Biochemist: The target is a fungal thioesterase domain-containing protein, with this sequence: MPRLVFLVQNRLGSVHGGLLATVVDMGGSLALASKGLFATGVSTDINISYISGAKQNEIISVDARCDKLGKTLAFTSVEMTCNGKLVALGRHNKFVAQAYSHPENEIGKK

The starting minibinder is: SNLIITVKWGKQTVVLEFEEDPDGGVIMKVRRLGDDRILIERKVPLDPESISEAAISAIRELSQ

Predicted structure:
Amino acid sequence: MPRLVFLVQNRLGSVHGGLLATVVDMGGSLALASKGLFATGVSTDINISYISGAKQNEIISVDARCDKLGKTLAFTSVEMTCNGKLVALGRHNKFVAQAYSHPENEIGKK
Amino acid sequence: SNLIITVKWGKQTVVLEFEEDPDGGVIMKVRRLGDDRILIERKVPLDPESISEAAISAIRELSQ
């Protein structure tokens, strides 16, 4: 159950929905990259629940996990917190069937 | 906006900064934590998928 935690800070403005969507997309993709899948197929689902905002310069901790890595589909979850409070929850699912043979990927890890 | 993403990847910590490009899109500048040298600089379209691909590609490049 690989888990990746990273930090996000917007120094020039508030943390808005477009930024949160980018973080969910990146979080899911990084969770799969941590398993060696750097190049994957298309996203099948990106869902974001916006819980609260974060202000300029606040540091958001992003916890991304690969919940399941199947032969055809991968399922990832992204949790964003700021100062111990929930900011957003995301889900990012992707096609991975062709990714196991992609030359940029490490050897498949199932 | 200056968007800053800090990722611990293996034994290194990578810092990705995204600045709006006046000509459209964003400019991604990548360095290691504690080091001011820009190791990768790349123009990237302003959409979540393109930004995600660029970040992952940079992290892979620096991890080799």

Structural biologist: All the structures and binding outcomes we discuss are computational estimates, and none has been measured.

Biochemist: Would swapping the starting binder for its I56V variant improve our hit?

Structural biologist: Yes, an improvement is predicted. From the binder's helix, Val56 reaches the target's Ser29, Leu30 and Phe38 just as isoleucine does, and binder Ile59 now meets Leu30 too. The shorter side chain may let the helix settle more comfortably. This becomes the parent sequence.

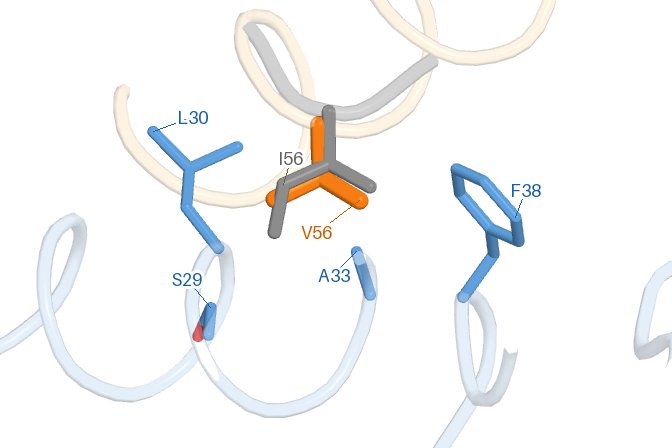
I56V beside target Ser29, Leu30, Ala33 and Phe38, with the old side chain gray, the new one orange and target residues blue. Each close-up shows one of several predicted models, with close polar atoms joined by dashes; only those that persist from model to model count as bonds in the text.

Biochemist: Are V7I, W9Y and A55Y together expected to enhance or reduce affinity?

Structural biologist: They are expected to reduce it sharply, and no reliable bound arrangement emerges. In the parent sequence, Val7 touches target Phe6, Ala55 faces target Met26, and Trp9 lies against the target's Leu4, Leu30, Ala33, Ser34 and Phe38. Tyrosine might cover that largely hydrophobic patch poorly or crowd Met26, but I can't separate the causes.

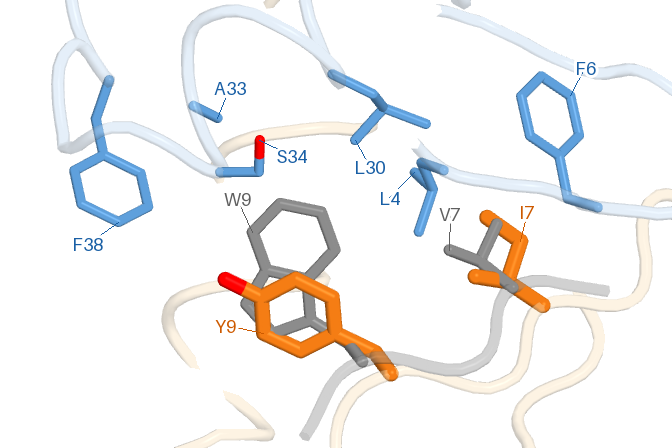
W9Y and V7I with target Leu4, Phe6, Leu30, Ala33, Ser34 and Phe38.

Biochemist: Does V7Y with S52R bring about stronger binding?

Structural biologist: No, predicted binding weakens greatly, again without a trustworthy placement. The binder's small Ser52 sits against target Met26 and hydrogen-bonds to its backbone and to target Asp25 and Ser29. Arginine could in principle pair with Asp25, but may not fit. Tyrosine may likewise be too large beside target Phe6.

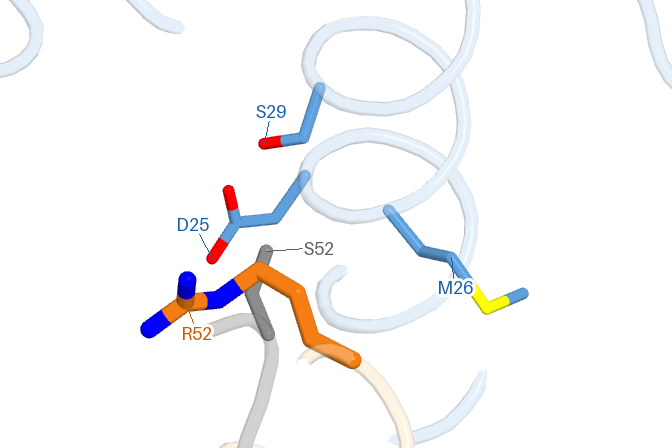
S52R with target Asp25, Met26 and Ser29.

Biochemist: So if I introduce I4L, does binding go down?

Structural biologist: No, it is predicted to hold steady. On the binder's first strand, either residue hydrogen-bonds backbone to backbone with target Gln9 and rests against target Arg11. That strand pairing needs no particular side chain, which probably explains the tolerance. The parent sequence keeps isoleucine.

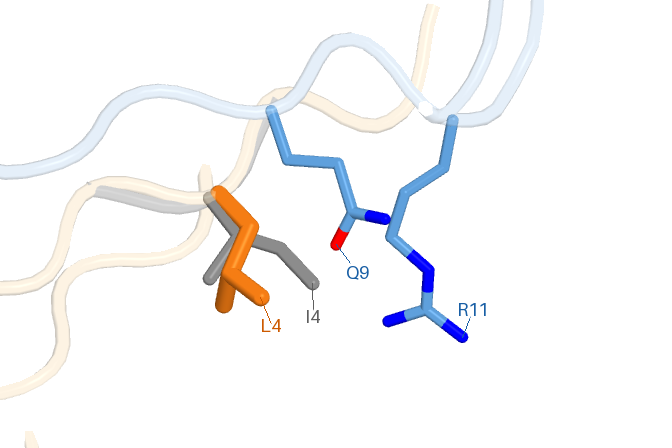
I4L with target Gln9 and Arg11.

Biochemist: What is the outlook for complex formation with L3F and I5V?

Structural biologist: It is predicted to be favoured, and both are carried forward. Phe3 retains leucine's contact with target Leu19, while Val5 retains isoleucine's with target Phe6 and Met26. Phe18, on the binder's second strand, now reaches Met26 as well. Enlarging one side chain and trimming its neighbour may improve the hydrophobic fit, though neither gets individual credit.

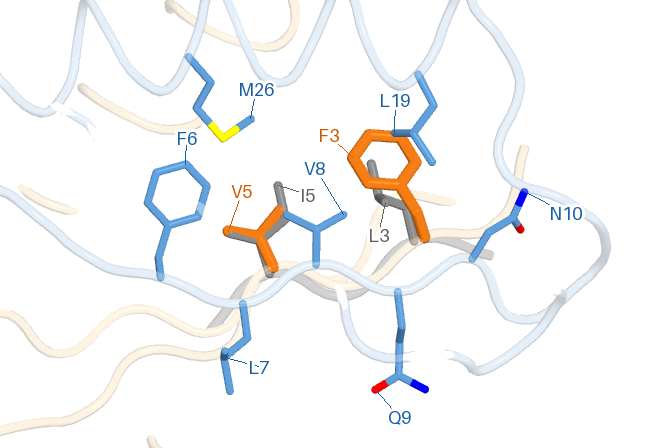
L3F and I5V with target Phe6 through Asn10, Leu19 and Met26.

Biochemist: Would a variant with I4T, V7I and R60K improve on the parent sequence?

Structural biologist: No, it's a lateral change in the prediction, so we don't adopt it. Thr4 preserves the backbone bond to target Gln9, and Ile7 touches target Leu4 and Phe6 as valine does. On the helix, Lys60 keeps arginine's contact with target Phe38 and adds a salt bridge to target Glu106, while binder Ile59 leaves target Leu30.

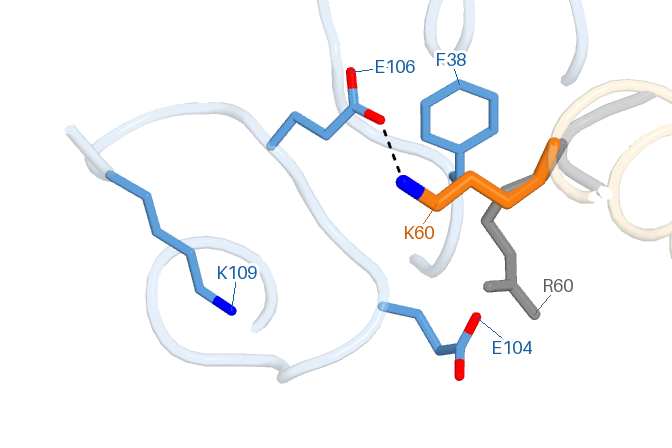
R60K with target Phe38, Glu104, Glu106 and Lys109.

Biochemist: Should we expect N2S, F3I and S52E to be affinity-enhancing or affinity-reducing?

Structural biologist: We expect them to be strongly reducing. Glu52 forms a salt bridge with target Lys94, but puts negative charge beside target Asp25, formerly serine's hydrogen-bond partner. That repulsion is a plausible cause. Ser2 also loses asparagine's contact with target Leu12, although binder Ser1 and Ile3 now touch it, and binder Phe18 leaves target Met26.

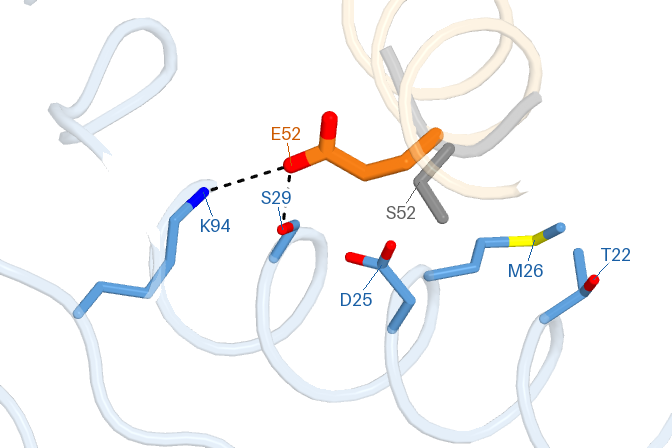
S52E with target Thr22, Asp25, Met26, Ser29 and Lys94.

Biochemist: Does P48A give stronger binding than the parent sequence?

Structural biologist: No, predicted binding is about equal. On the binder's helix, alanine retains proline's contacts with target Thr22 and Asp25 and gives up target Ala21. The ring seems dispensable, though the parent sequence keeps it.

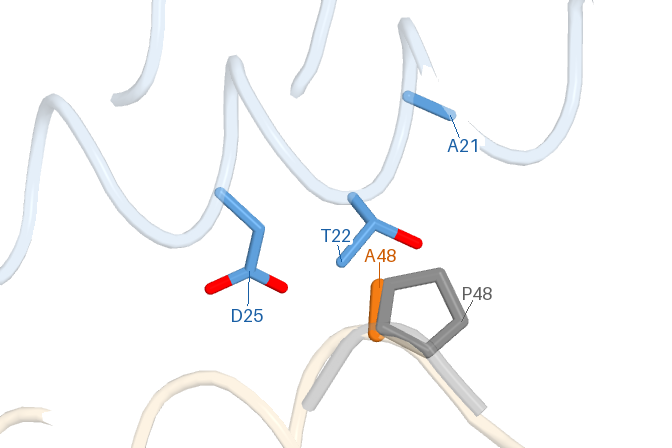
P48A with target Ala21, Thr22 and Asp25.

Biochemist: If I introduce T6H and F18L, does binding drop?

Structural biologist: Yes, it is predicted to drop. His6 maintains threonine's backbone bond to target Leu7. However, Leu18 has no consistent hold on the target where phenylalanine reaches Met26, and binder Val5 loses Met26 too, despite gaining target Val8. Poorer coverage of that methionine may be responsible, though histidine could contribute.

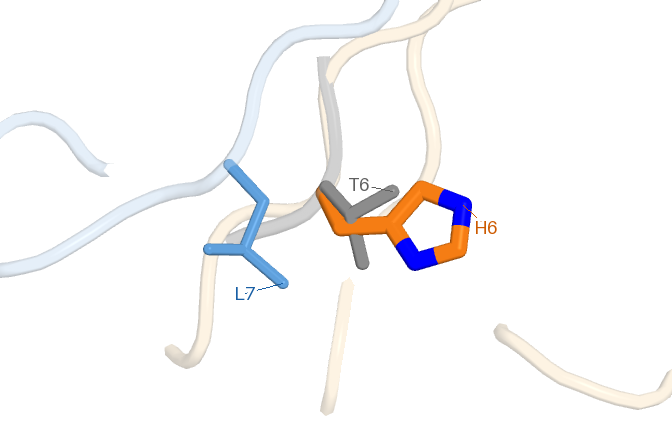
T6H with target Leu7.

Biochemist: How should I4T with R60K affect complex formation?

Structural biologist: They are predicted to leave it essentially unaffected, so the parent sequence stands. Thr4 keeps the backbone bond to target Gln9 but sheds isoleucine's packing against Gln9 and Arg11. Lys60 lies against target Phe38 and Glu104. Its salt bridge doesn't reappear, so I wouldn't rely on that interaction.

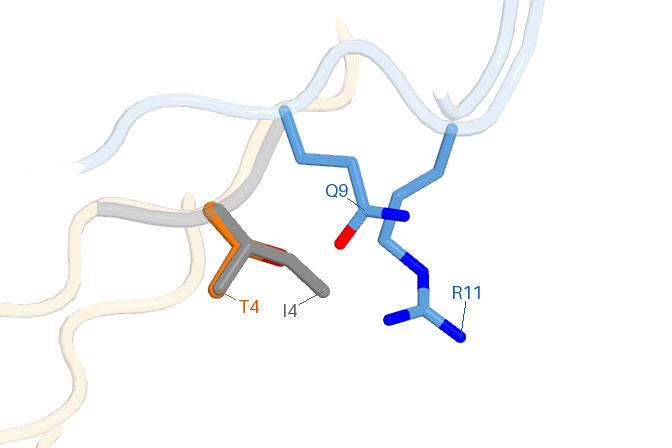
I4T with target Gln9 and Arg11.

Biochemist: Would switching to P48Y, E49K and A55F improve our hit?

Structural biologist: No, the prediction is a setback. Lys49 removes a negative charge near target Asp25, though it hardly reaches that residue. Tyr48 adds target Ile46 to proline's contacts, and Phe55 extends beyond target Met26 to Leu30, which binder Val56 loses. The rings may disturb how the helix sits, despite the added contacts.

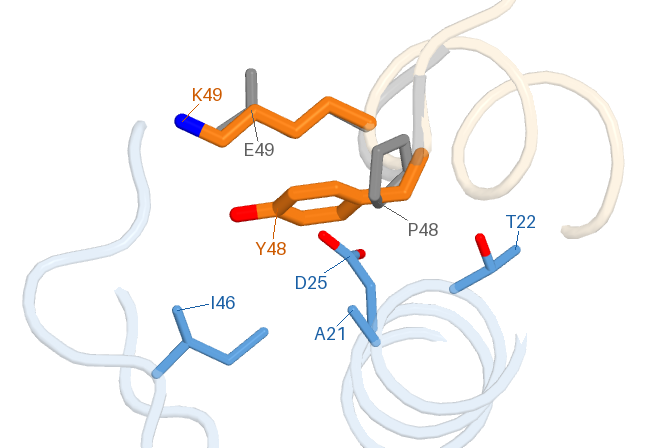
P48Y and E49K with target Ala21, Thr22, Asp25 and Ile46.

Biochemist: Are V7I, K8P and E20D expected to enhance affinity or reduce it?

Structural biologist: They are expected to enhance it, and all three enter the parent sequence. Ile7 adds target Leu30 to valine's contacts with Leu4 and Phe6. Lys8 only grazes target Leu4, whereas Pro8 rests on target Phe6. Asp20, on the second strand, merely brushes target Leu12. Better hydrophobic packing along the first strand is a reasonable inference, but V7I appeared earlier in a neutral combination, so it may need these partners.

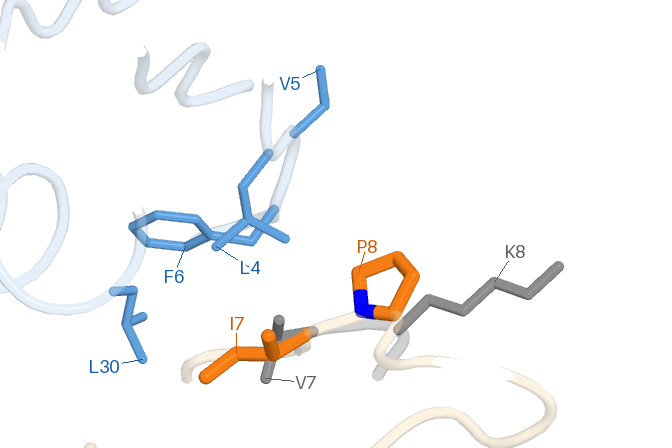
V7I and K8P with target Leu4, Val5, Phe6 and Leu30.

Biochemist: Does P48F with R60D bring about stronger binding?

Structural biologist: No, binding weakens in the prediction. Phe48 adds target Ala21 to proline's contacts. Asp60 still touches target Phe38, but loses arginine's packing and backbone hydrogen bond with target Glu104. A short, acidic side chain probably suits that acidic loop poorly, though the ring at 48 may also cost something.

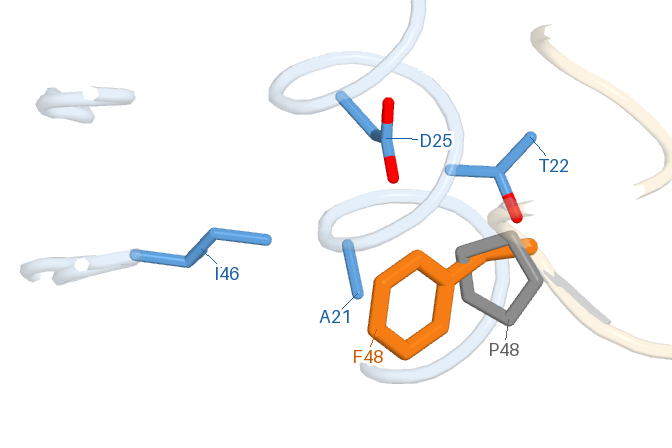
P48F with target Ala21, Thr22, Asp25 and Ile46.

Biochemist: And if I introduce I4M and A55K, does binding go down?

Structural biologist: Yes, predicted binding falls steeply, and the binder sits differently. Met4 pairs its backbone with target Ile60 and Val62 instead of Gln9. Lys55 still touches target Met26 and forms a salt bridge with target Asp25, but approaches the like charge of target Lys94. Since position 4 tolerates other replacements, I suspect the long, charged lysine in alanine's place, though this trial doesn't isolate it.

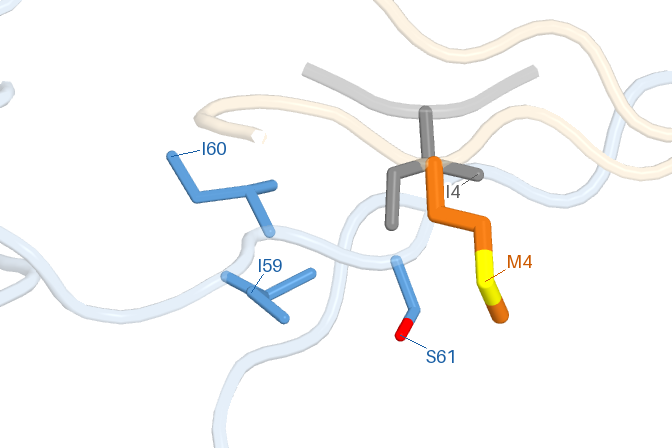
I4M near target Ile59, Ile60 and Ser61, with the old binder superimposed on the new pose.

Biochemist: What do you predict for complex formation with N2T, I51W and R60L?

Structural biologist: It is predicted to be disfavoured. Thr2 keeps the backbone bond to target Arg11 but loses target Leu12. Trp51 touches target Thr22, as isoleucine does, with no new partner. Leu60 lies against target Phe38 and Glu104 but cannot supply arginine's hydrogen bond. These changes may outweigh binder Phe3's new contacts with target Val8, Gln9 and Asn10.

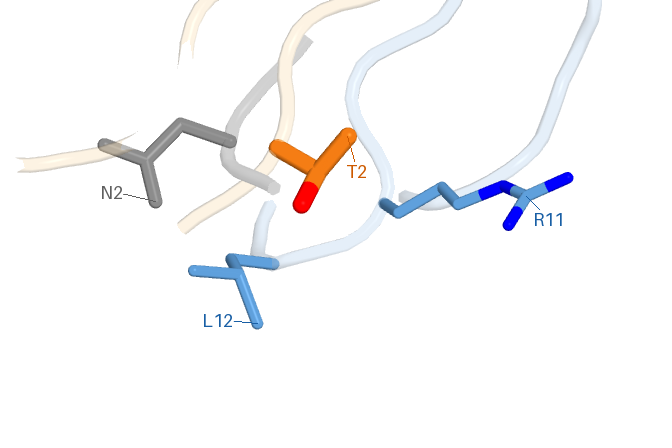
N2T with target Arg11 and Leu12.

Biochemist: Would replacing the parent sequence with its N2S and R60T variant be an improvement?

Structural biologist: No, a setback is predicted. Ser2 again keeps the backbone bond and loses target Leu12, while Thr60 retains target Phe38 but loses Glu104. Binder Ile7 also leaves target Leu30, and binder Val56 leaves Phe38. Both replacements shorten a side chain, which may loosen the interface at either end.

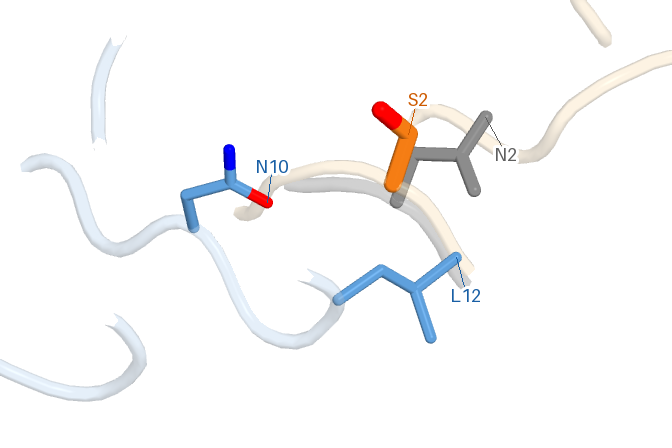
N2S with target Asn10 and Leu12.

Biochemist: Is I4T alone expected to be affinity-enhancing or affinity-reducing?

Structural biologist: It is expected to be neither. Thr4 keeps the backbone bond to target Gln9 and trades isoleucine's packing against target Arg11 for a hydrogen bond to it. The trade appears even, so isoleucine stays.

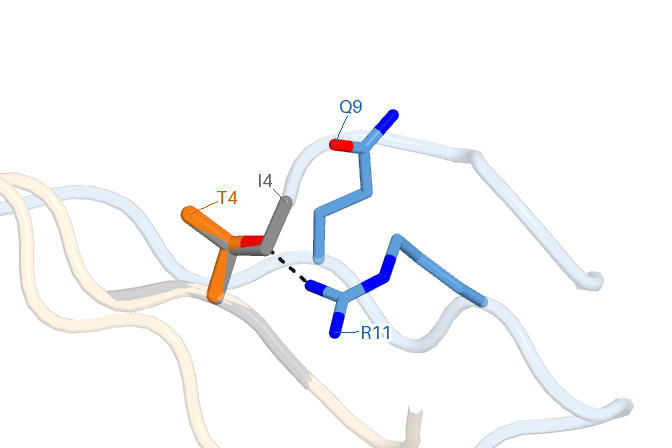
I4T with target Gln9 and Arg11.

Biochemist: Which design comes out best overall?

Structural biologist: The parent sequence carrying L3F, I5V, V7I, K8P, E20D and I56V. Its interface is modelled with confidence, and it is predicted to bind far better than the starting design. Its sequence is: SNFIVTIPWGKQTVVLEFEDDPDGGVIMKVRRLGDDRILIERKVPLDPESISEAAVSAIRELSQ

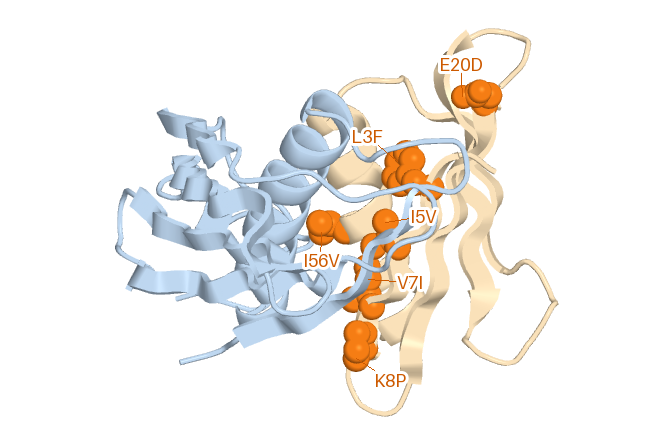
The whole final complex, with the target pale blue, the binder pale orange and side chains that differ from the start as orange spheres.

Biochemist: So what does this target want from a binder?

Structural biologist: The predictions favour a strand and a helix working together. The strand pairs through the backbones of binder residues 2, 4 and 6 with target Arg11, Gln9 and Leu7. Position 4 accepts isoleucine, leucine or threonine, while asparagine at 2 also reaches target Leu12. Hydrophobic side chains do most of the strand's packing: Phe3 on target Leu19, Val5, Ile7 and Pro8 around target Phe6, and Trp9 against target Leu4, Ala33, Ser34 and Phe38. Phenylalanine also looks worth keeping at binder position 18.

On the helix, the predictions favour compact residues: proline or alanine at 48 and Ile51 by target Thr22, Ser52 hydrogen-bonding to target Asp25, Ala55 against target Met26, and Val56 against target Leu30 and Phe38. Position 60 seems to suit a long, positive side chain, arginine or lysine, near target Phe38 and Glu104.

They argue against aromatic rings at 48 and 55, long charged residues at 52 and 55, and shorter side chains at 2 or in place of the basic residue at 60. Those warnings all come from combined replacements, so individual blame remains uncertain. Extra contacts or a new salt bridge do not by themselves ensure better predicted binding.